# Substitutions in a minibinder against a Polyangiaceae protein kinase

The target is a serine/threonine protein kinase from a Polyangiaceae bacterium.

Target sequence: MNRLAFLLLAPLAILTGCTHDPAIATPDDFAELDGGDHHAYRATNASGVVVGVRSEKNDPKGNLDFWSQALANKLEKGGYKKVGSDLVTTSAGVQGRRLKYEIDKSGRTSEYWITIFVTAKDVVVVEAGGDSAFFDEKTEKQVDQAIKSLELG

Starting binder sequence: DDDFDDDFDDDDDGNYFYYQLIISRGMSKIIKYLEKNLPKDLAKKLMKKVLKKLAKSPLKTPKELKKKFKKIKKKIKKGVKSGKIKELEKYLDQ

Structure prediction before any mutation:
Amino acid sequence: MNRLAFLLLAPLAILTGCTHDPAIATPDDFAELDGGDHHAYRATNASGVVVGVRSEKNDPKGNLDFWSQALANKLEKGGYKKVGSDLVTTSAGVQGRRLKYEIDKSGRTSEYWITIFVTAKDVVVVEAGGDSAFFDEKTEKQVDQAIKSLELG
Amino acid sequence: DDDFDDDFDDDDDGNYFYYQLIISRGMSKIIKYLEKNLPKDLAKKLMKKVLKKLAKSPLKTPKELKKKFKKIKKKIKKGVKSGKIKELEKYLDQ
Repeated sequence: MNRLAFLLLAPLAILTGCTHDPAIATPDDFAELDGGDHHAYRATNASGVVVGVRSEKNDPKGNLDFWSQALANKLEKGGYKKVGSDLVTTSAGVQGRRLKYEIDKSGRTSEYWITIFVTAKDVVVVEAGGDSAFFDEKTEKQVDQAIKSLELG
Repeated sequence: DDDFDDDFDDDDDGNYFYYQLIISRGMSKIIKYLEKNLPKDLAKKLMKKVLKKLAKSPLKTPKELKKKFKKIKKKIKKGVKSGKIKELEKYLDQ
């Protein structure tokens, strides 16, 4: 038995055990910001469209439908108006549910997209939003590409 | 101008859904103000500088985000009204 094989396996196992670092490819024209205490990833473009990733524990345990409905209920109670829903499959093959909202507040209409991915351990959300005037077709494609680039780790 | 000078609405400091909206509101108010008052190419240049300044900033909380946007908006308003665009650029490059 080769002692070098044990050493190589031990470091690789430690490195591959990091499951709380979701990754997103930053779209063109976006710059990454400090995510703070609550976001693993945050970026904005010069027009104020924001993309963010956050992760919570899947506790109490629920599936995609459960967490999607819970988040939809919370958003609707917050005054968000649903304008669309679809399933999204990332390039890594992970399926999530995307919910699309609008909110009119203080004379402004904002778009807000939340895409939910659920694993055994985590609920990972990709949030995107901005002023409707700046959330145009080009920007929607950039946000869609960012969502689809998600790797859960 | 009145929309630009408004503070952020209500006490949402603990609501994480509003983190994204704070950034979005701050940036879109700045770009709308710049495009209204300056040639489009200069407004875009300045807004890229605003973006870079935010990217260098340690912005952990909603309160820190709001404070940073207030400071940047104040400097932008002063620079645009006075015509001292080079001084504004210098501040944004810091």

All structures and binding effects described here are computed predictions, not experimental measurements.

## Met27Tyr

Met27Tyr, in the binder's first helix, is predicted to weaken binding greatly. The methionine lies against target Ala46 and Gly48, whereas the tyrosine variant cannot be placed reliably on the target. These small loop residues leave the target backbone close to the binder, probably with too little room for a rigid aromatic ring. The starting sequence remains the working design.

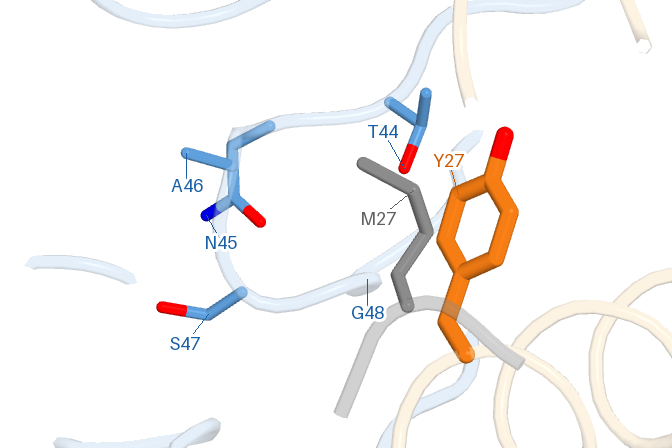
Met27Tyr, with the old side chain in gray, the new one in orange and target residues Thr44 to Gly48 in blue. Each close-up shows one of several predicted models, with close polar atoms joined by dashes; some don't hold up in repeat predictions, and the text doesn't count them.

## Asp9Leu

Asp9Leu, in the binder's acidic N-terminal loop, is computed to be neutral. Neither residue makes a lasting contact with the target, so exchanging a charge for a hydrocarbon appears to matter little here. Asp9 stays.

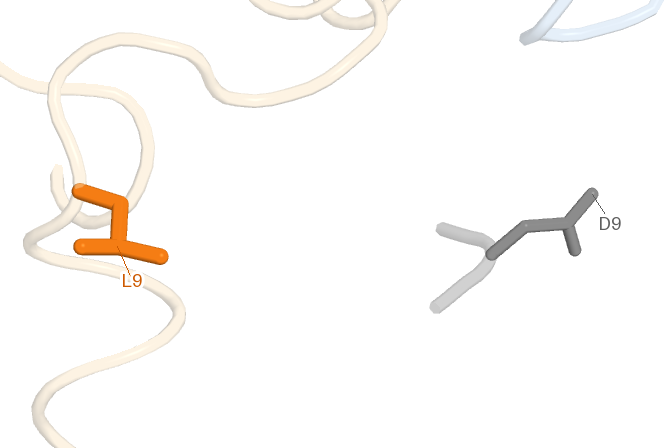
Asp9Leu, with the old binder superimposed on the new pose and no target residue near enough to draw.

## Met47Trp

In the binder's second helix, Met47Trp is computed to be strongly unfavorable. Met47 rests on target Ala46, and with tryptophan no well-defined complex emerges. The broad indole may be unable to fit against the target loop as a flexible methionine does. The substitution is dropped.

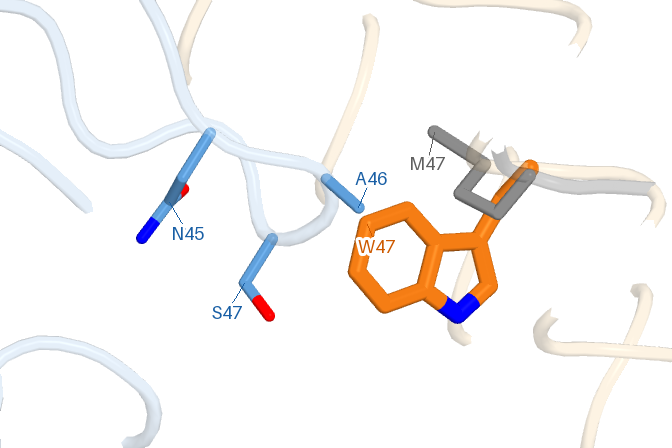
Met47Trp, with the variant overlaid on the earlier design's pose beside target Asn45, Ala46 and Ser47.

## Met27Val

Met27Val leaves predicted binding about the same. Valine preserves the first helix's contacts with target Ala46 and Gly48. Elsewhere, binder Leu51 trades target Thr44 for Ala46, and binder Ile31 loses target Phe134. Together with the tyrosine trial, this suggests that position 27 accommodates a smaller aliphatic group much more readily than a bulky ring. The working design keeps Met27.

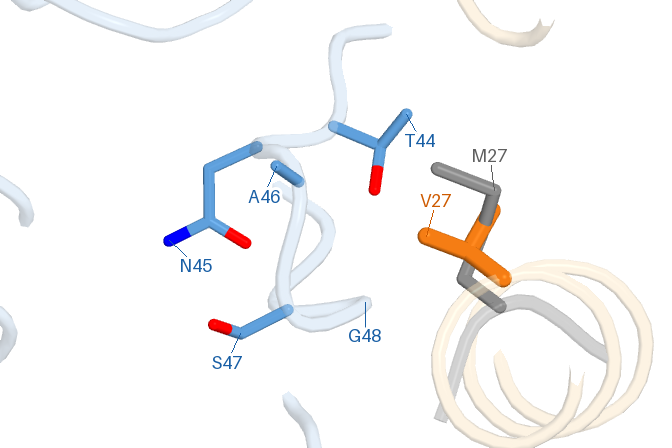
Met27Val beside the target segment from Thr44 to Gly48.

## Ile23Asp

Ile23Asp, in the first helix, is predicted to weaken binding sharply. Isoleucine sits among target Leu33, Arg42, Thr44 and Val50, while the aspartate variant has no dependable placement. Burying a carboxylate against this largely nonpolar patch probably costs more in lost hydration than nearby Arg42 can repay. Ile23 is retained.

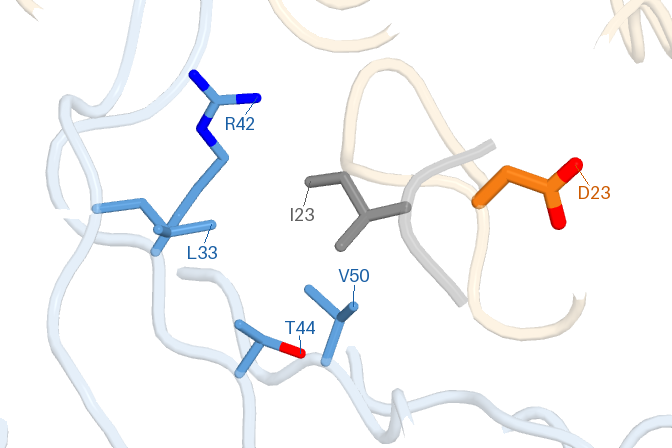
Ile23Asp among target Leu33, Arg42, Thr44 and Val50.

## Met47Leu

Met47Leu is computed to be unfavorable, though less so than tryptophan at the same site. Methionine touches target Ala46, but with leucine the binder's position becomes uncertain. Both replacements are hydrophobic, so the requirement may be for methionine's slender, unbranched shape. Met47 stays in the working design.

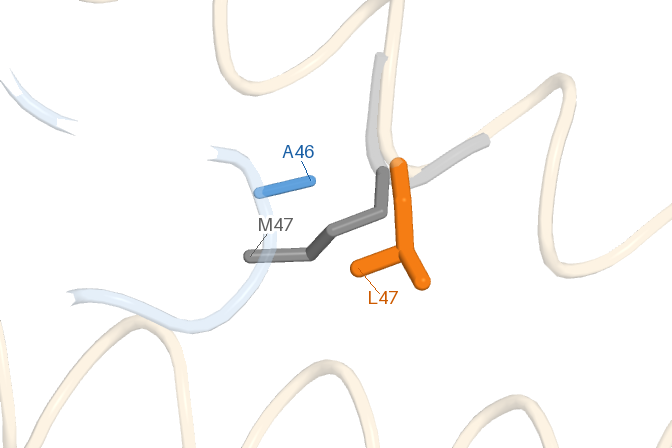
Met47Leu next to target Ala46.

## Leu59Gly

The binder loop substitution Leu59Gly has little effect on predicted binding. Leu59 hydrogen-bonds through its backbone to target Asp34 and Arg42, while glycine holds no persistent contact, and binder Lys60 also leaves target Gly36. New contacts may compensate: binder Phe17 meets target Glu127, binder Leu51 meets target Ala46, and binder Ser28 hydrogen-bonds to target Arg108. The substitution is not carried forward.

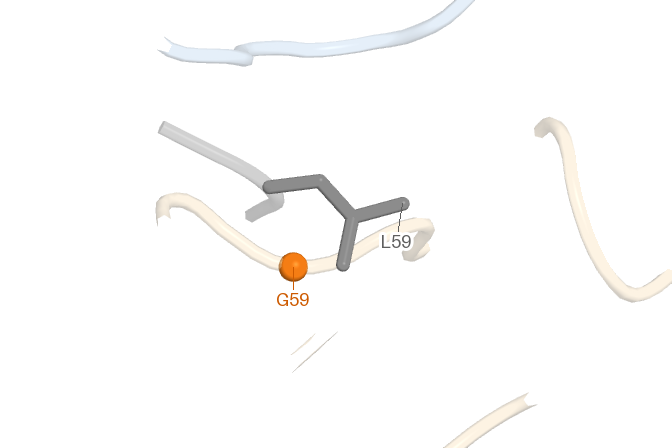
Leu59Gly, with no target residue close enough to be shown.

## Ile23Val

Ile23Val is computed to be neither favorable nor unfavorable. The shorter side chain still reaches target Leu33, Thr44 and Val50 but no longer Arg42. Binder Leu51 gains target Ala46, and binder Lys60 loses target Gly36. The contrast with aspartate suggests that nonpolar character matters more here than exact length. The working design keeps isoleucine.

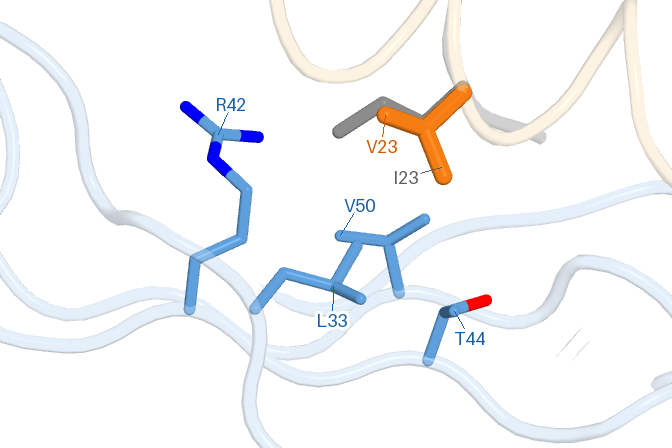
Ile23Val with target Leu33, Arg42, Thr44 and Val50.

## Lys32Arg

Lys32Arg, in the first helix, is predicted to strengthen binding. Lysine forms a salt bridge with target Asp131 and leans on target Phe134. Arginine keeps the bridge and lies against target Arg108 despite their like charges. Flat guanidinium groups can stack, particularly with a carboxylate nearby, which may explain the gain.

Other contacts shift as well. Binder Lys60 gains a backbone hydrogen bond with target Asp37, and binder Leu51 reaches target Ala46. Binder Arg25 comes near the similarly charged target Lys105, while binder Ser28 loses target Phe134. Arg32 enters the working design.

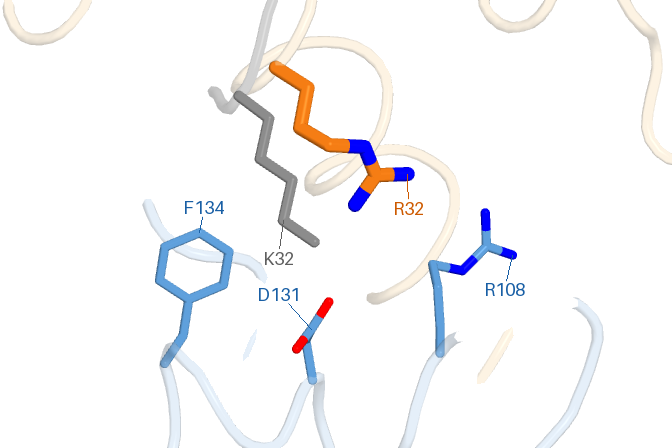
Lys32Arg with target Arg108, Asp131 and Phe134.

## Phe17Trp

Phe17Trp, early in the first helix, is computed to be favorable. In the working design, phenylalanine contacts target Lys74, Leu75 and Tyr112. Tryptophan keeps Tyr112 and exchanges the others for target Glu127 and Gly129. Glycine leaves an open, flat spot on a strand, which the larger indole plausibly covers better. Binder Ser28 also gains a hydrogen bond to the backbone of target Ser47, while the bond between binder Lys60 and target Asp37 disappears. Trp17 is carried forward.

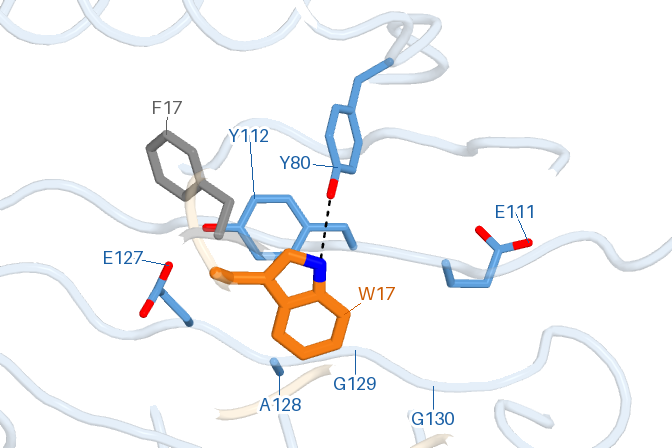
Phe17Trp with target Tyr80, Glu111, Tyr112 and Glu127 to Gly130.

## Tyr19Phe

Tyr19Phe, also in the first helix, is predicted to weaken binding. Tyrosine only grazes target Arg42, whereas phenylalanine settles against it, and binder Leu59 loses its backbone hydrogen bond to target Asp34. The closer packing apparently does not offset that loss or the removal of a polar group beside a charged residue. The substitution is dropped.

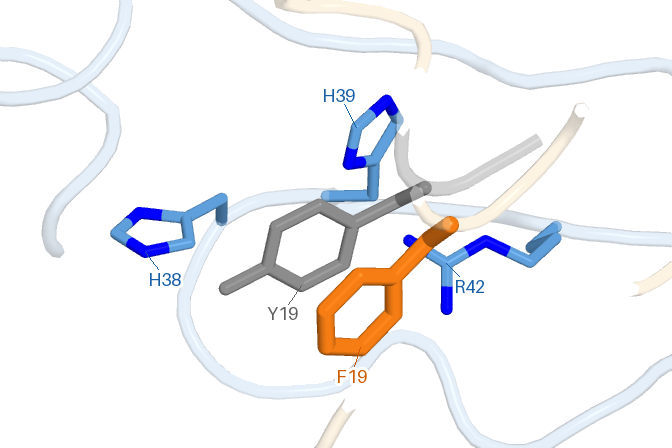
Tyr19Phe near target His38, His39 and Arg42.

## Tyr19Glu

Tyr19Glu is predicted to strengthen binding. In place of tyrosine's glancing contact, glutamate forms a salt bridge with target Arg42 and a hydrogen bond with target His38. Phenylalanine, tyrosine and glutamate thus fare progressively better as polarity rises, suggesting that this part of the target prefers a hydrogen-bonding, ideally acidic partner. Glu19 joins the working design.

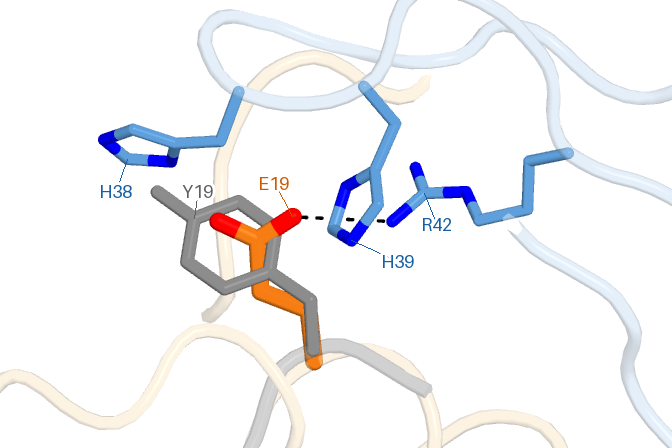
Tyr19Glu near target His38, His39 and Arg42.

## Ser24Gly

Ser24Gly, midway along the first helix, is computed to be unfavorable. Serine hydrogen-bonds to the backbone of target Gly48, while glycine merely brushes Gly48 and Val50. The hydrogen bonds from binder Gln20 to target His39 and from binder Ser28 to target Ser47 also vanish. Removing the hydroxyl probably releases an anchor, and glycine may loosen the helix too. Ser24 is retained.

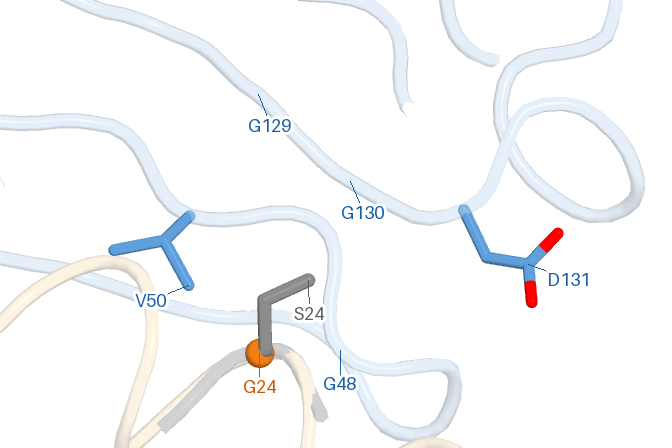
Ser24Gly with target Gly48, Val50 and Gly129 to Asp131.

## Asp3Tyr

Near the binder's N-terminus, Asp3Tyr leaves predicted binding essentially unchanged. Aspartate hardly reaches target Arg108, whereas tyrosine rests against it. However, binder Trp17 loses a hydrogen bond to target Tyr80, as does binder Ser28 to the backbone of target Ser47. The gain and losses may cancel, and Asp3 stays.

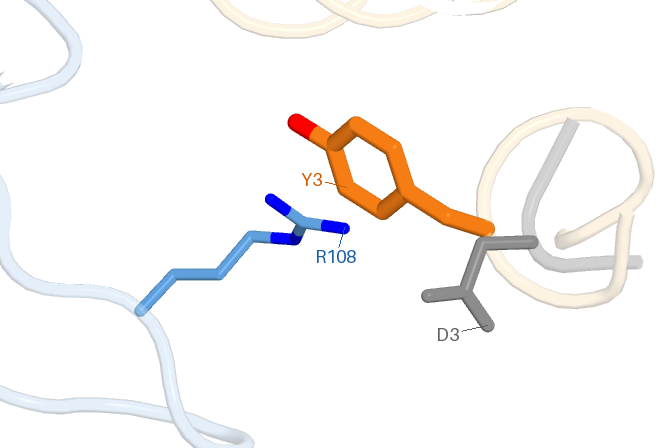
Asp3Tyr beside target Arg108.

## Asp10Asn

Asp10Asn, in the same binder loop, is computed to be neutral. Asp10 forms a salt bridge with target Lys105 in the starting complex but has no stable partner in the working design, and asparagine finds none either. The charge therefore seems dispensable at this stage. The substitution is not adopted.

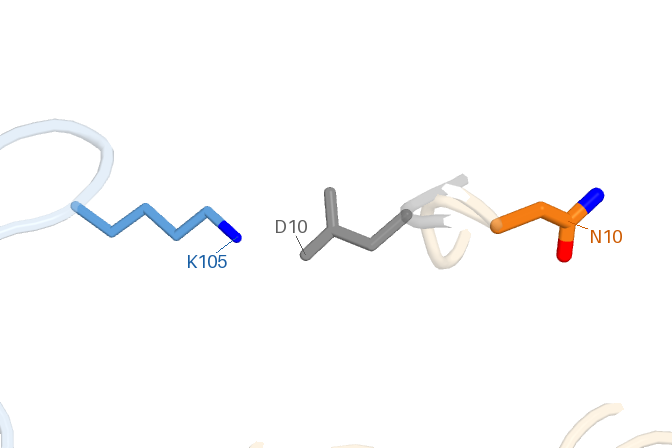
Asp10Asn with target Lys105.

## Asp10Gly

Asp10Gly makes no appreciable difference to predicted binding. Neither residue engages the target consistently, and the result agrees with the asparagine trial in suggesting that this side chain contributes little. Hydrogen bonds from binder Trp17 to target Tyr80 and from binder Glu19 to target His38 are lost without an evident penalty. The working design keeps Asp10.

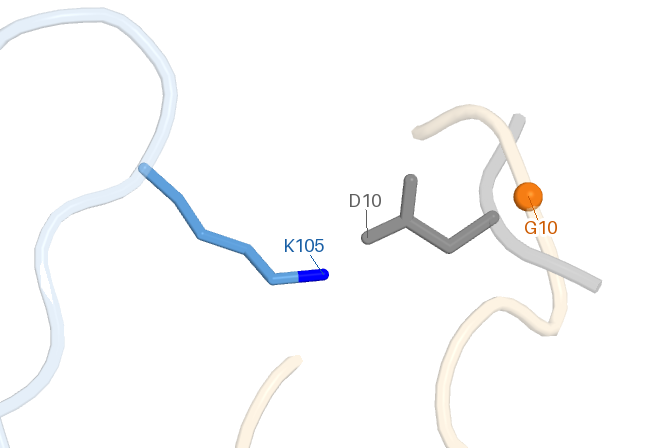
Asp10Gly with target Lys105.

## Leu51Ile

Leu51Ile, in the second helix, is predicted to weaken binding. Leucine fits against target Ala31, Thr44 and Asn45, while isoleucine touches only target Ala46. Binder Ile23 also loses target Thr44, and binder Glu19 loses its hydrogen bond to target His38. Because the two side chains are isomers, shape is the likely cause: branching nearer the backbone may keep isoleucine from filling the same space. Leu51 is retained.

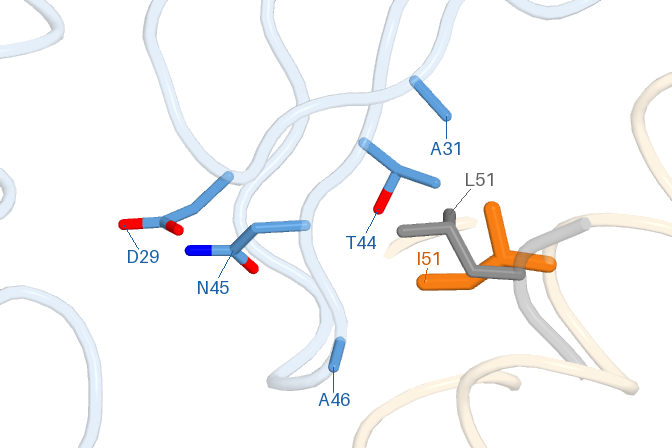
Leu51Ile with target Asp29, Ala31 and Thr44 to Ala46.

## Gln20Met

Gln20Met, in the first helix, is computed to be favorable. Glutamine hydrogen-bonds to target His39 and lies against His39 and Val50. Methionine gives up the hydrogen bond but keeps that packing and extends it to target Arg42, Val51 and Gly52. Binder Trp17 and Ser24 now also meet target Val50, and binder Met27 reaches target Thr44. A flexible nonpolar chain seems to seat the helix more snugly on the target's strands. Met20 is carried forward.

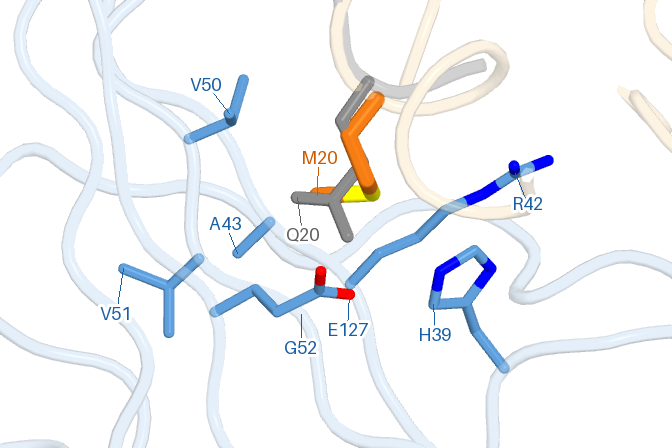
Gln20Met with target His39, Arg42, Ala43, Val50 to Gly52 and Glu127.

## Phe17Trp+Tyr19Glu+Gln20Met+Lys32Arg

The best design overall carries Phe17Trp+Tyr19Glu+Gln20Met+Lys32Arg. Together these substitutions are predicted to strengthen binding greatly relative to the start, and the interface is modelled with confidence.

Final binder sequence: DDDFDDDFDDDDDGNYWYEMLIISRGMSKIIRYLEKNLPKDLAKKLMKKVLKKLAKSPLKTPKELKKKFKKIKKKIKKGVKSGKIKELEKYLDQ

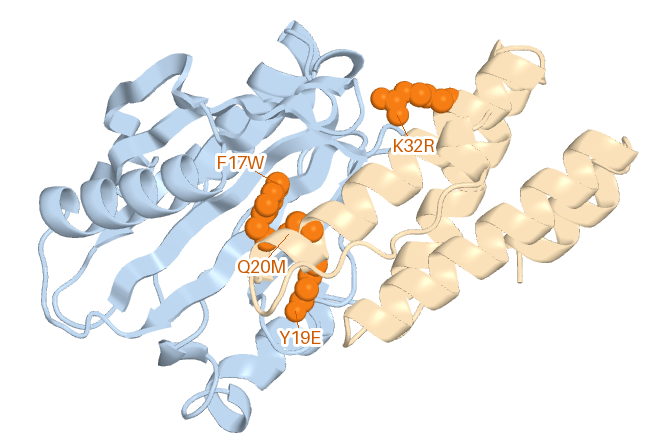
The whole final complex, with the target in pale blue, the binder in pale orange and the side chains that differ from the start as orange spheres.

The predictions favor a binder helix that lays nonpolar side chains across the target strands around Val50. Tryptophan suits binder position 17, where it covers target Tyr112 and Glu127 to Gly129. Methionine suits position 20, and isoleucine or valine position 23. Around target Thr44 to Gly48, shape appears decisive, with methionine or valine preferred at binder position 27, methionine at 47 and leucine at 51.

Around this core, the predictions favor matched polar groups: glutamate at binder position 19 for target Arg42 and His38, serine at 24 for the backbone of target Gly48, and arginine at 32 for target Asp131. The substitutions tried at binder loop positions 3, 9, 10 and 59 make little computed difference. The choices most strongly disfavored are tyrosine at 27, tryptophan at 47 and aspartate at 23. Phenylalanine at 19, glycine at 24, leucine at 47 and isoleucine at 51 are also predicted to weaken binding and are best avoided.